# Editing a minibinder against a Pseudokineococcus acetyltransferase

A leucine stands out among the small alanines of one helix in this site, offering a hydrophobic foothold with charged side chains nearby. It belongs to a GNAT family acetyltransferase from Pseudokineococcus, the target of an 88-residue minibinder. All structures and binding changes here are computed predictions, not measurements.

Target, possibly one domain of the protein: MTAVRIRPAVLEAAGDIAALALLRRAAASEQGPAPAEDDFGRRFAAWVRAQAAHRTFWLAESRGQDGASRPAGMRLPVGMVGLHRYERLPSPGEPTSTWGYVGNLFVLPDHRDGGTGGALLEAVLDHARGQGMARVVLSPNGVRAGRLFRRAGFRDARELLVHPLDTVDDEPTPDLDELVHPLDQHPLD

Starting binder: MKKKLTKEEEEKLIELFEEVVEEIKDIEDEEEIIDKIAEAFVKAAKESNIISATKIAYALFFNYFEDKDQEALDLFFDKLDKYLKEAR

Predicted structure:
């Protein structure tokens, strides 16, 4: 059984940026063909660095187990998750005015169902609690991720509404159990 | 989507890693080294799977550029994007 370590990514380190970018490519490959674009890596690195003041990423690392032929002692990236910290307008008498948005949870297929996704999510939640965040929200991508999040205590956000400013076609109204308010582009407050 | 790597698949991954290290051990030009690493990623993605490709590219990049060089990272991404476009 491969041991997995969860740690915050160091967004100034080229190795950690490389790990995040490679995992992002792996995640994207599951969603099908991307538009032709020959600048993803540079755009990714620039975006991550520009966002470093307001985002934390975690890496899940798998470790060489023993005398196997793998490079000894090297930790290999097998999963990631991000947290966007959103500071709300201060209010008199309010003790906490920060939300978190969880995004980009991904685990390589060969490390799924071994608890890695749960461990990444717990690292995010522990951090959010330590920062005093009032809530953490997300938009699940798929049924498997949805079950993981509900086991971790997420529930439908009845206090949030979504306006689909860019309706693709005559798509049916989503079931509330299938839709969580995305704060990915335009956070409330 | 590939579940868990078999022992045979892991051994092939290690063989690819060692083959690339041998190919580049006498190369001094960073661009040439990075080109070989990006090529290895694409080869692994095509002949095996994205899991293997991700692990190999990271292991190779880290082996040569640990704690280094934003320019090396940028060049790696440029080469990787080029090879991925050509592989389509």
């Amino acid at each position: 059984m491969t041991a997995v370590r969860i740690r915050p990514a160091v967004l100034e380190a080229a190795g950690d940026i490389a790990a995040l970018a490679l995992l992002r490519r792996a995640a994207a490959s599951e969603q099908g063909p991307a538009p032709a674009e020959d600048d993803f890596g540079r755009r990714f690195a620039a975006w991550v660095r520009a966002q470093a003041a307001h985002r934390t990423f975690w890496l899940a690392e798998s470790r060489g187990q023993d005398g196997a032929s793998r490079p000894a002692g090297m930790r290999l990236p097998v999963g990631m998750v991000g947290l966007h910290r959103y500071e709300r307008l201060p209010s008199p008498g309010e003790p906490t005015s920060t939300w978190g948005y969880v995004g980009n949870l991904f685990v390589l297929p060969d490390h799924r169902d071994g608890g890695t996704g749960g461990a990444l999510l717990e690292a995010v939640l522990d951090h959010a609690r330590g920062q005093g965040m009032a809530r953490v929200v997300l938009s699940p991508n798929g049924v498997r991720a949805g079950r993981l999040f509900r086991r971790a205590g997420f529930r439908d956000a009845r206090e949030l509404l979504v306006h689909p400013l860019d309706t693709v076609d005559d798509e049916p109204t989503p079931d509330l159990d299938e839709l969580v308010h995305p704060l990915d582009q335009h956070p409330l407050d | 989507m590939k579940k868990k790597l078999t022992k045979e698949e892991e051994e092939k991954l290690i063989e690819l890693f060692e083959e690339v290290v041998e190919e580049i051990k006498d190369i001094e030009d960073e661009e040439e080294i990075i080109d070989k690493i990006a090529e290895a990623f694409v080869k692994a993605a095509k002949e095996s799977n994205i899991i293997s490709a991700t692990k190999i590219a990271y292991a190779l990049f880290f082996n040569y550029f640990e704690d280094k060089d934003q320019e090396a990272l940028d060049l790696f991404f440029d080469k990787l994007d080029k090879y991925l476009k050509e592989a389509r």

That leucine is target Leu22, initially covered by binder Phe41 and Thr54. The binder's helix 3 also meets target Leu76, Pro77 and Pro109, while helix 4 faces target Arg25, Arg42 and Arg49. Each variant is built on and compared with the best design so far, called the reference.

## I50M/F76L

The predicted effect of I50M/F76L is strongly negative. On binder helix 3, Met50 extends beyond isoleucine's contact with target Ala26 to reach Arg25 and Ser29. On helix 4, Leu76 loses phenylalanine's faint touch on target Leu22. These small changes hardly explain the drop.

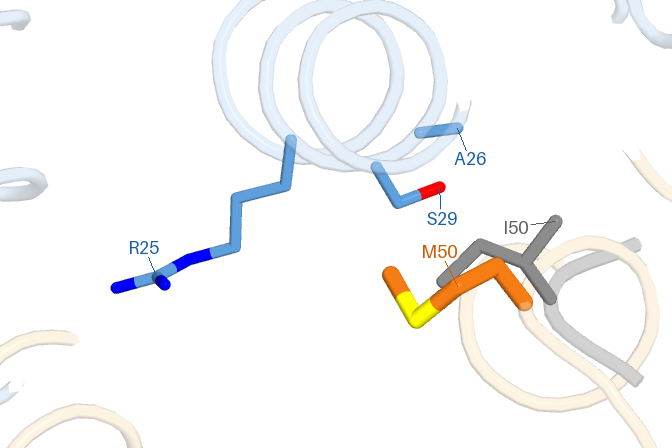
I50M, with the old side chain in gray, the new one in orange, and target Arg25, Ala26 and Ser29 in blue. Dashes in these pictures mark polar contacts in a single prediction; the description keeps to bonds found in a majority of the models.

## M1K/L80Y

M1K/L80Y has a negative predicted effect. The binder's first residue stops brushing target Glu30 and Pro109, while Tyr80 on helix 4 rests against target Arg25, which leucine only grazes. The contacts offer no clear cause.

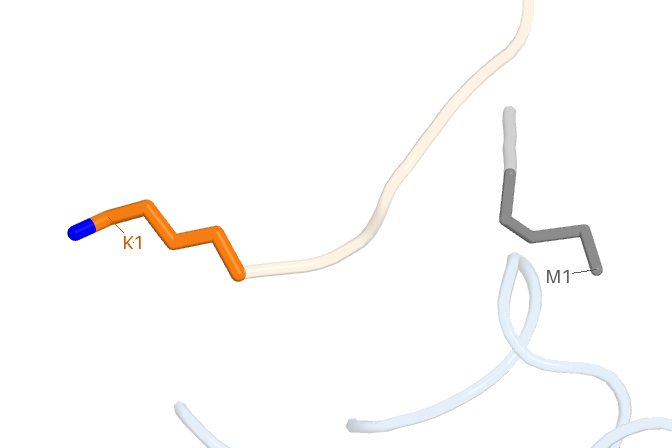
M1K, with the old binder laid onto the new pose and no target residue close enough to draw.

## Y58M/Q70E

For Y58M/Q70E, the predicted effect is strongly positive. Met58 on helix 3 keeps tyrosine's contacts with target Ala19 and Pro77 and adds Leu22, Leu23 and Leu76. Glu70 on helix 4 turns a hydrogen bond with target Arg49 into a salt bridge. A flexible hydrophobic chain among leucines and an acid beside an arginine are both plausible gains, though their shares cannot be separated. This becomes the reference.

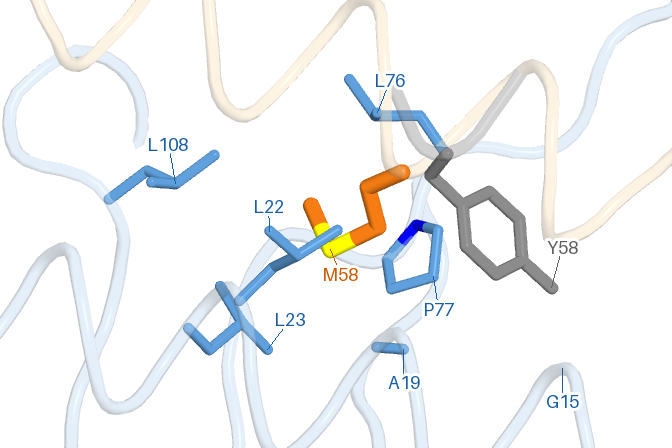
Y58M among target Ala19, Leu22, Leu23, Leu76 and Pro77.

## F62W/F76H/L80E

Together, F62W/F76H/L80E have a large negative predicted effect. Trp62 on helix 3 retains much of phenylalanine's packing and hydrogen-bonds to the backbone of target Gly15, and binder Glu80 gains a salt bridge with target Arg25. However, binder His76 gives up target Ala18 and Leu22, and the pose shifts. Losing that hydrophobic cover may outweigh the new polar contacts.

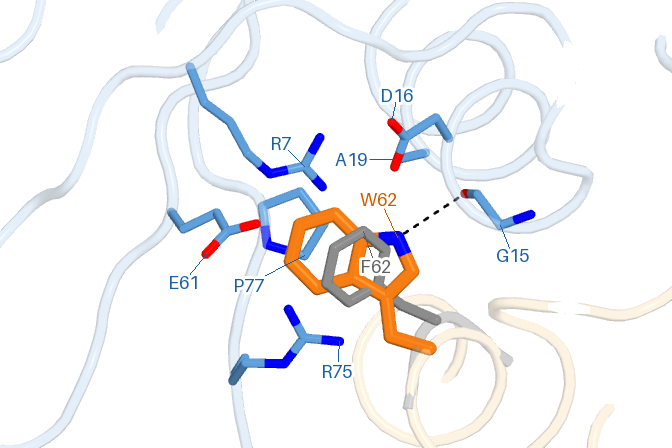
F62W near target Gly15, Ala19, Glu61, Arg75 and Pro77.

## F17N/I51F/A59I

The predicted effect is negative for F17N/I51F/A59I. On helix 3, Phe51 spreads from target Pro109 to Ala26, Glu30, Phe106 and Leu108, and Ile59 adds target Arg70 to Met74. On helix 1, Asn17 nearly abandons the target loop spanning Ser69 to Met74. A small amide is probably a poor substitute for a ring against proline and methionine.

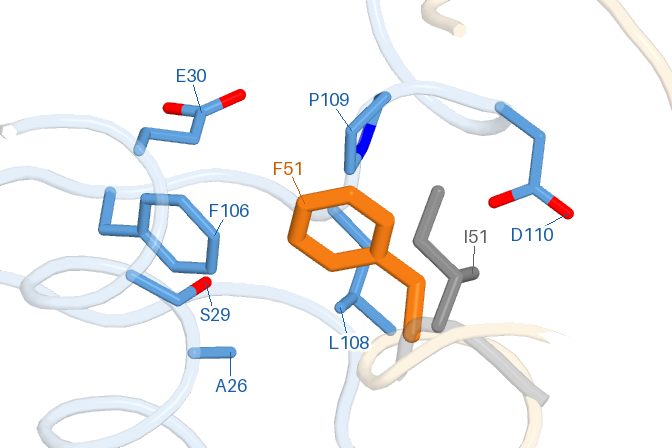
I51F near target Ala26, Glu30, Phe106, Leu108 and Pro109.

## L13V/F41Y/F62Q

L13V/F41Y/F62Q is predicted to be roughly neutral. Val13 on helix 1 loses target Ser69, while Tyr41 on helix 2 preserves contact with target Leu22 and Arg25. Binder Gln62 merely skims target Arg75 and Pro77, where phenylalanine packs broadly, suggesting that this ring is dispensable. The reference stays.

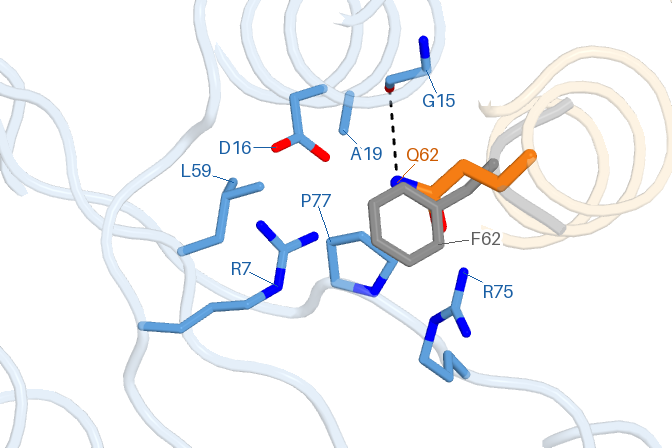
F62Q near target Arg7, Gly15, Asp16, Arg75 and Pro77.

## I51G/D78E

I51G/D78E gives a strongly negative predicted effect. Binder Gly51 has no side chain to lay against target Pro109, and glycine may also loosen helix 3. On helix 4, Glu78 loses aspartate's salbridge partner, target Arg42, so keeping a charge does not guarantee keeping its pairing.

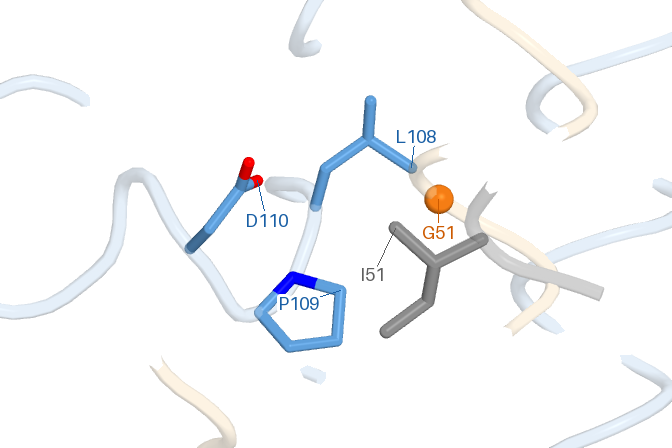
I51G beside target Leu108, Pro109 and Asp110.

## M58Y/F61V/F62Q

With M58Y/F61V/F62Q, the predicted effect is positive. All lie on helix 3, and the pose shifts. Restored Tyr58 leaves target Leu22 and Leu23 but reaches Arg75 and hydrogen-bonds to Glu61. Binder Val61 keeps target Ala18 while releasing Ala14 and Gly15.

Binder Gln62 replaces broad aromatic packing with hydrogen bonds to target Arg7, Asp16, Arg75 and the Gly15 backbone, as suits an amide that both donates and accepts. The earlier F62Q variant lacks this network, so it probably depends on the neighbors and the pose. These edits join Q70E in the new reference.

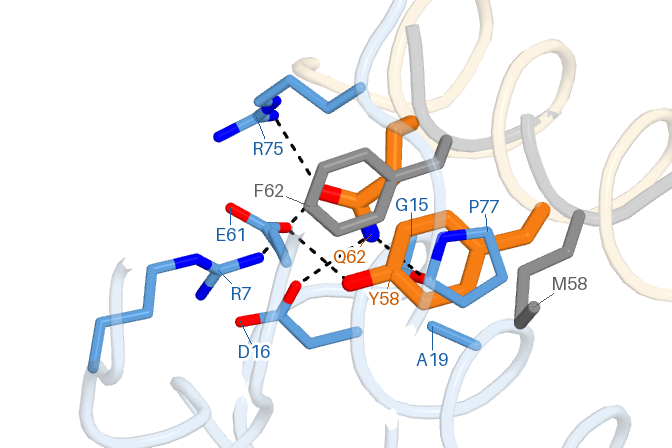
M58Y and F62Q with target Arg7, Gly15, Asp16, Glu61 and Arg75.

## L5W/A57M/Y58F

A large negative predicted effect follows L5W/A57M/Y58F. Without its hydroxyl, binder residue 58 loses the hydrogen bond to target Glu61 and meets Leu22 and Leu23 instead. Neighboring Met57 loses alanine's contact with target Leu22, and Trp5, in a binder loop, finds no lasting partner. The hydroxyl may matter in this pose, although Met58 does without one in an earlier reference.

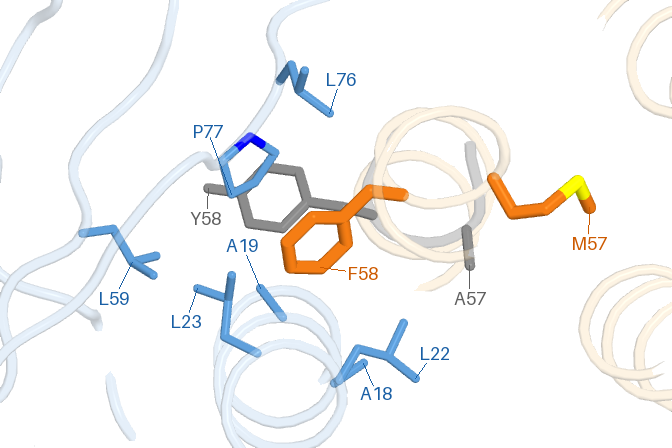
Y58F and A57M near target Ala19, Leu22, Leu23, Leu76 and Pro77.

## F77Y/R88K

The predicted effect of F77Y/R88K is strongly negative. On helix 4, Phe77 lies over target Ala18, Ala21, Gly41 and Ala45, whereas tyrosine meets only Gly41 and Arg42. The binder's terminal Lys88 loses only glancing contacts around target Pro35. A likely reading is that a hydroxyl fits poorly on the nonpolar alanine patch.

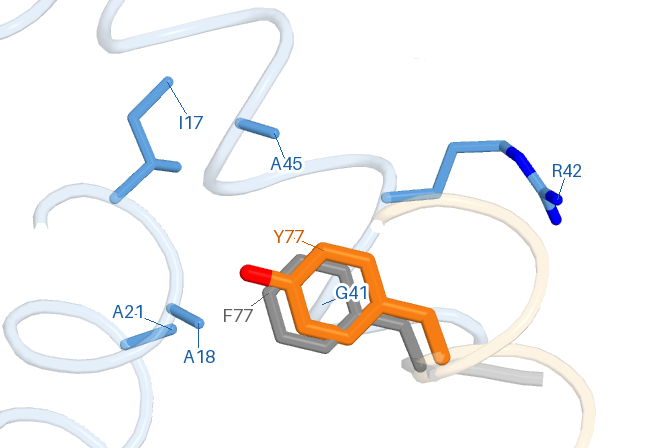
F77Y with target Ala18, Ala21, Gly41, Arg42 and Ala45.

## L5I/F65Y/D81Q

L5I/F65Y/D81Q comes out strongly negative in the prediction. In the binder's loops, Ile5 settles against target Asp110, and Tyr65 exchanges packing against target Gly15 for a hydrogen bond between backbones. On helix 4, Gln81 trades the salt bridge with target Arg25 for a hydrogen bond to the Asp38 backbone. The lost charge pair may be the cost.

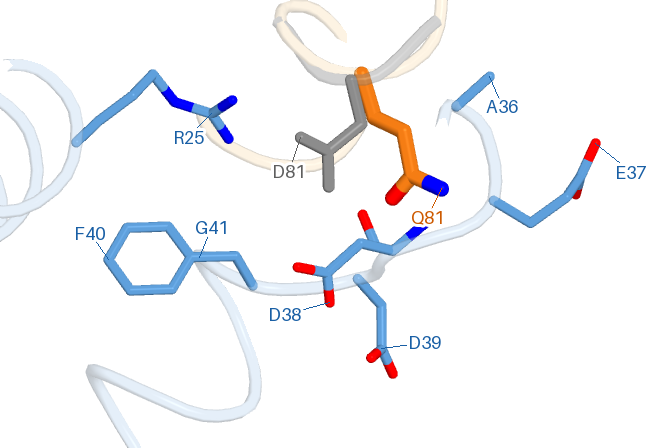
D81Q near target Arg25, Asp38 and Asp39.

## F17Q/D74E/F76L

For F17Q/D74E/F76L, the predicted effect is large and negative. In the reference, binder Phe17 covers target Pro71 and Met74, binder Asp74 pairs with target Arg42, and binder Phe76 meets target Ala18. The variant cannot be placed reliably, so its contacts are unknown, though removing both rings is a plausible cause.

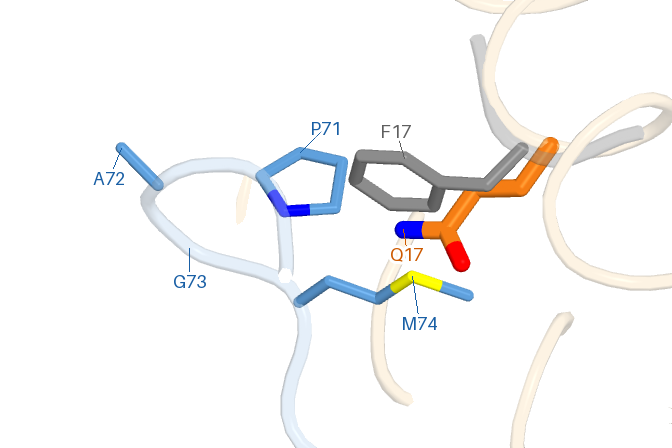
F17Q, laid onto the earlier design's pose, near target Pro71 and Met74.

## A57Y/F65Y/L73Y

A57Y/F65Y/L73Y has a strongly negative predicted effect. Tyr73 on helix 4 keeps target Ile17 but swaps Ala14 and Ala18 for Gly41 and Ala45. Binder Tyr65 again bonds to the backbone of target Gly15. Binder Tyr57 still touches target Leu22, but the pose shifts and binder Phe41 and Thr54 lose that leucine. The extra bulk may unseat the helices.

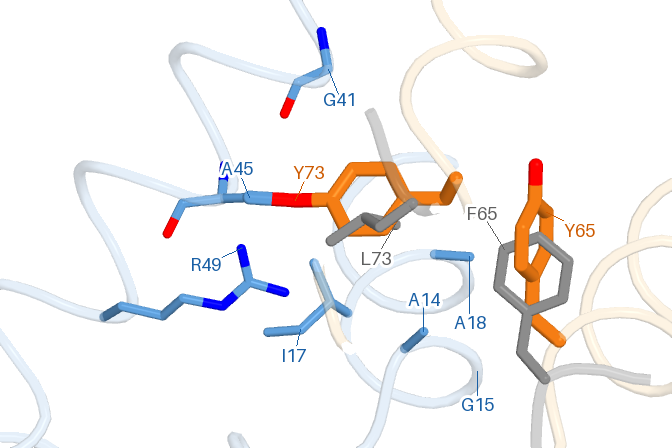
L73Y and F65Y near target Ala14, Gly15, Ile17, Gly41 and Ala45.

## D74L/R88Q

D74L/R88Q leaves predicted binding essentially unchanged. Leu74 on helix 4 still leans on target Arg42 without the salt bridge, and binder Gln88 loses faint contacts around target Pro35. That bridge appears expendable, perhaps because binder Asp78 pairs with the same arginine. Neither edit is kept.

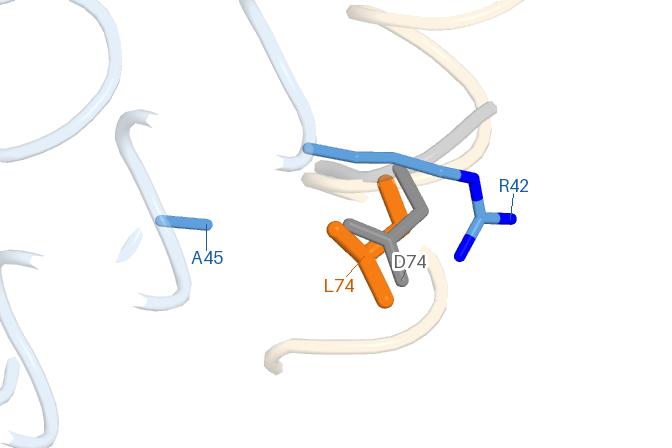
D74L beside target Arg42 and Ala45.

## F17Y/F41Y

The predicted effect of F17Y/F41Y is about neutral. Binder Tyr17 retains target Pro71 and Met74, while binder Tyr41 keeps target Leu22 and adds Arg25. Both positions seem to tolerate a hydroxyl on the ring, and the reference stands.

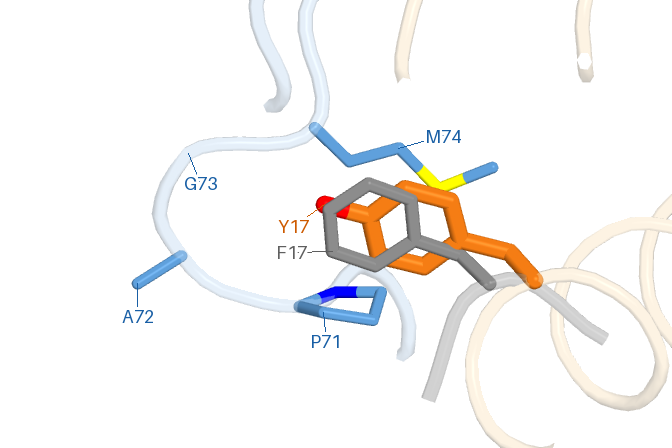
F17Y beside target Pro71 and Met74.

## The resulting design

The best design is the M58Y/F61V/F62Q variant, which differs from the start by F61V/F62Q/Q70E. Its predicted binding is far better than the start's, and its interface is modelled with confidence.

Final binder: MKKKLTKEEEEKLIELFEEVVEEIKDIEDEEEIIDKIAEAFVKAAKESNIISATKIAYALVQNYFEDKDEEALDLFFDKLDKYLKEAR

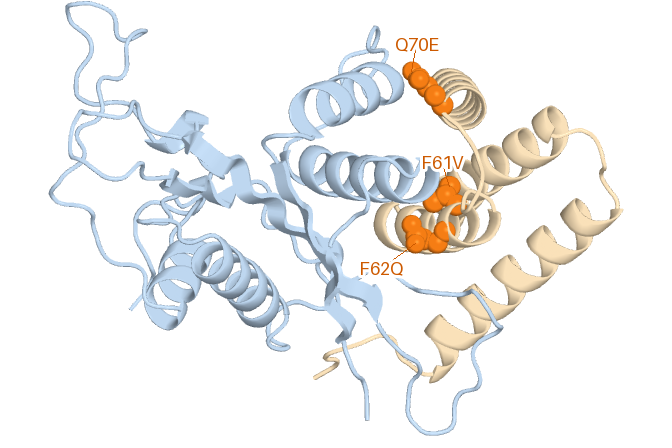
The final complex, with the target in pale blue, the binder in pale orange and side chains that differ from the start as orange spheres.

## What this target wants

Because the edits come in groups, preferences at single positions are inferences. The predictions favor nonpolar cover over the target helix bearing Ala18 and Leu22, supplied by binder Ala57, Val61, Leu73, Phe76 and Phe77 and an aromatic at 41. They also favor an aromatic at binder 17 against target Pro71 and Met74, and a hydrophobic side chain at binder 51 against target Pro109.

Around that core, they favor matched polar groups: binder Tyr58 with target Glu61, binder Gln62 with target Arg7, Asp16 and Arg75, and acids at binder 70, 78 and 81 facing target Arg49, Arg42 and Arg25, respectively.

The predictions disfavor variants that remove the binder's ring at 17 or 76, enlarge 57 or 73, put glycine at 51, add a hydroxyl at 77, or break the salt bridge at 78 or 81.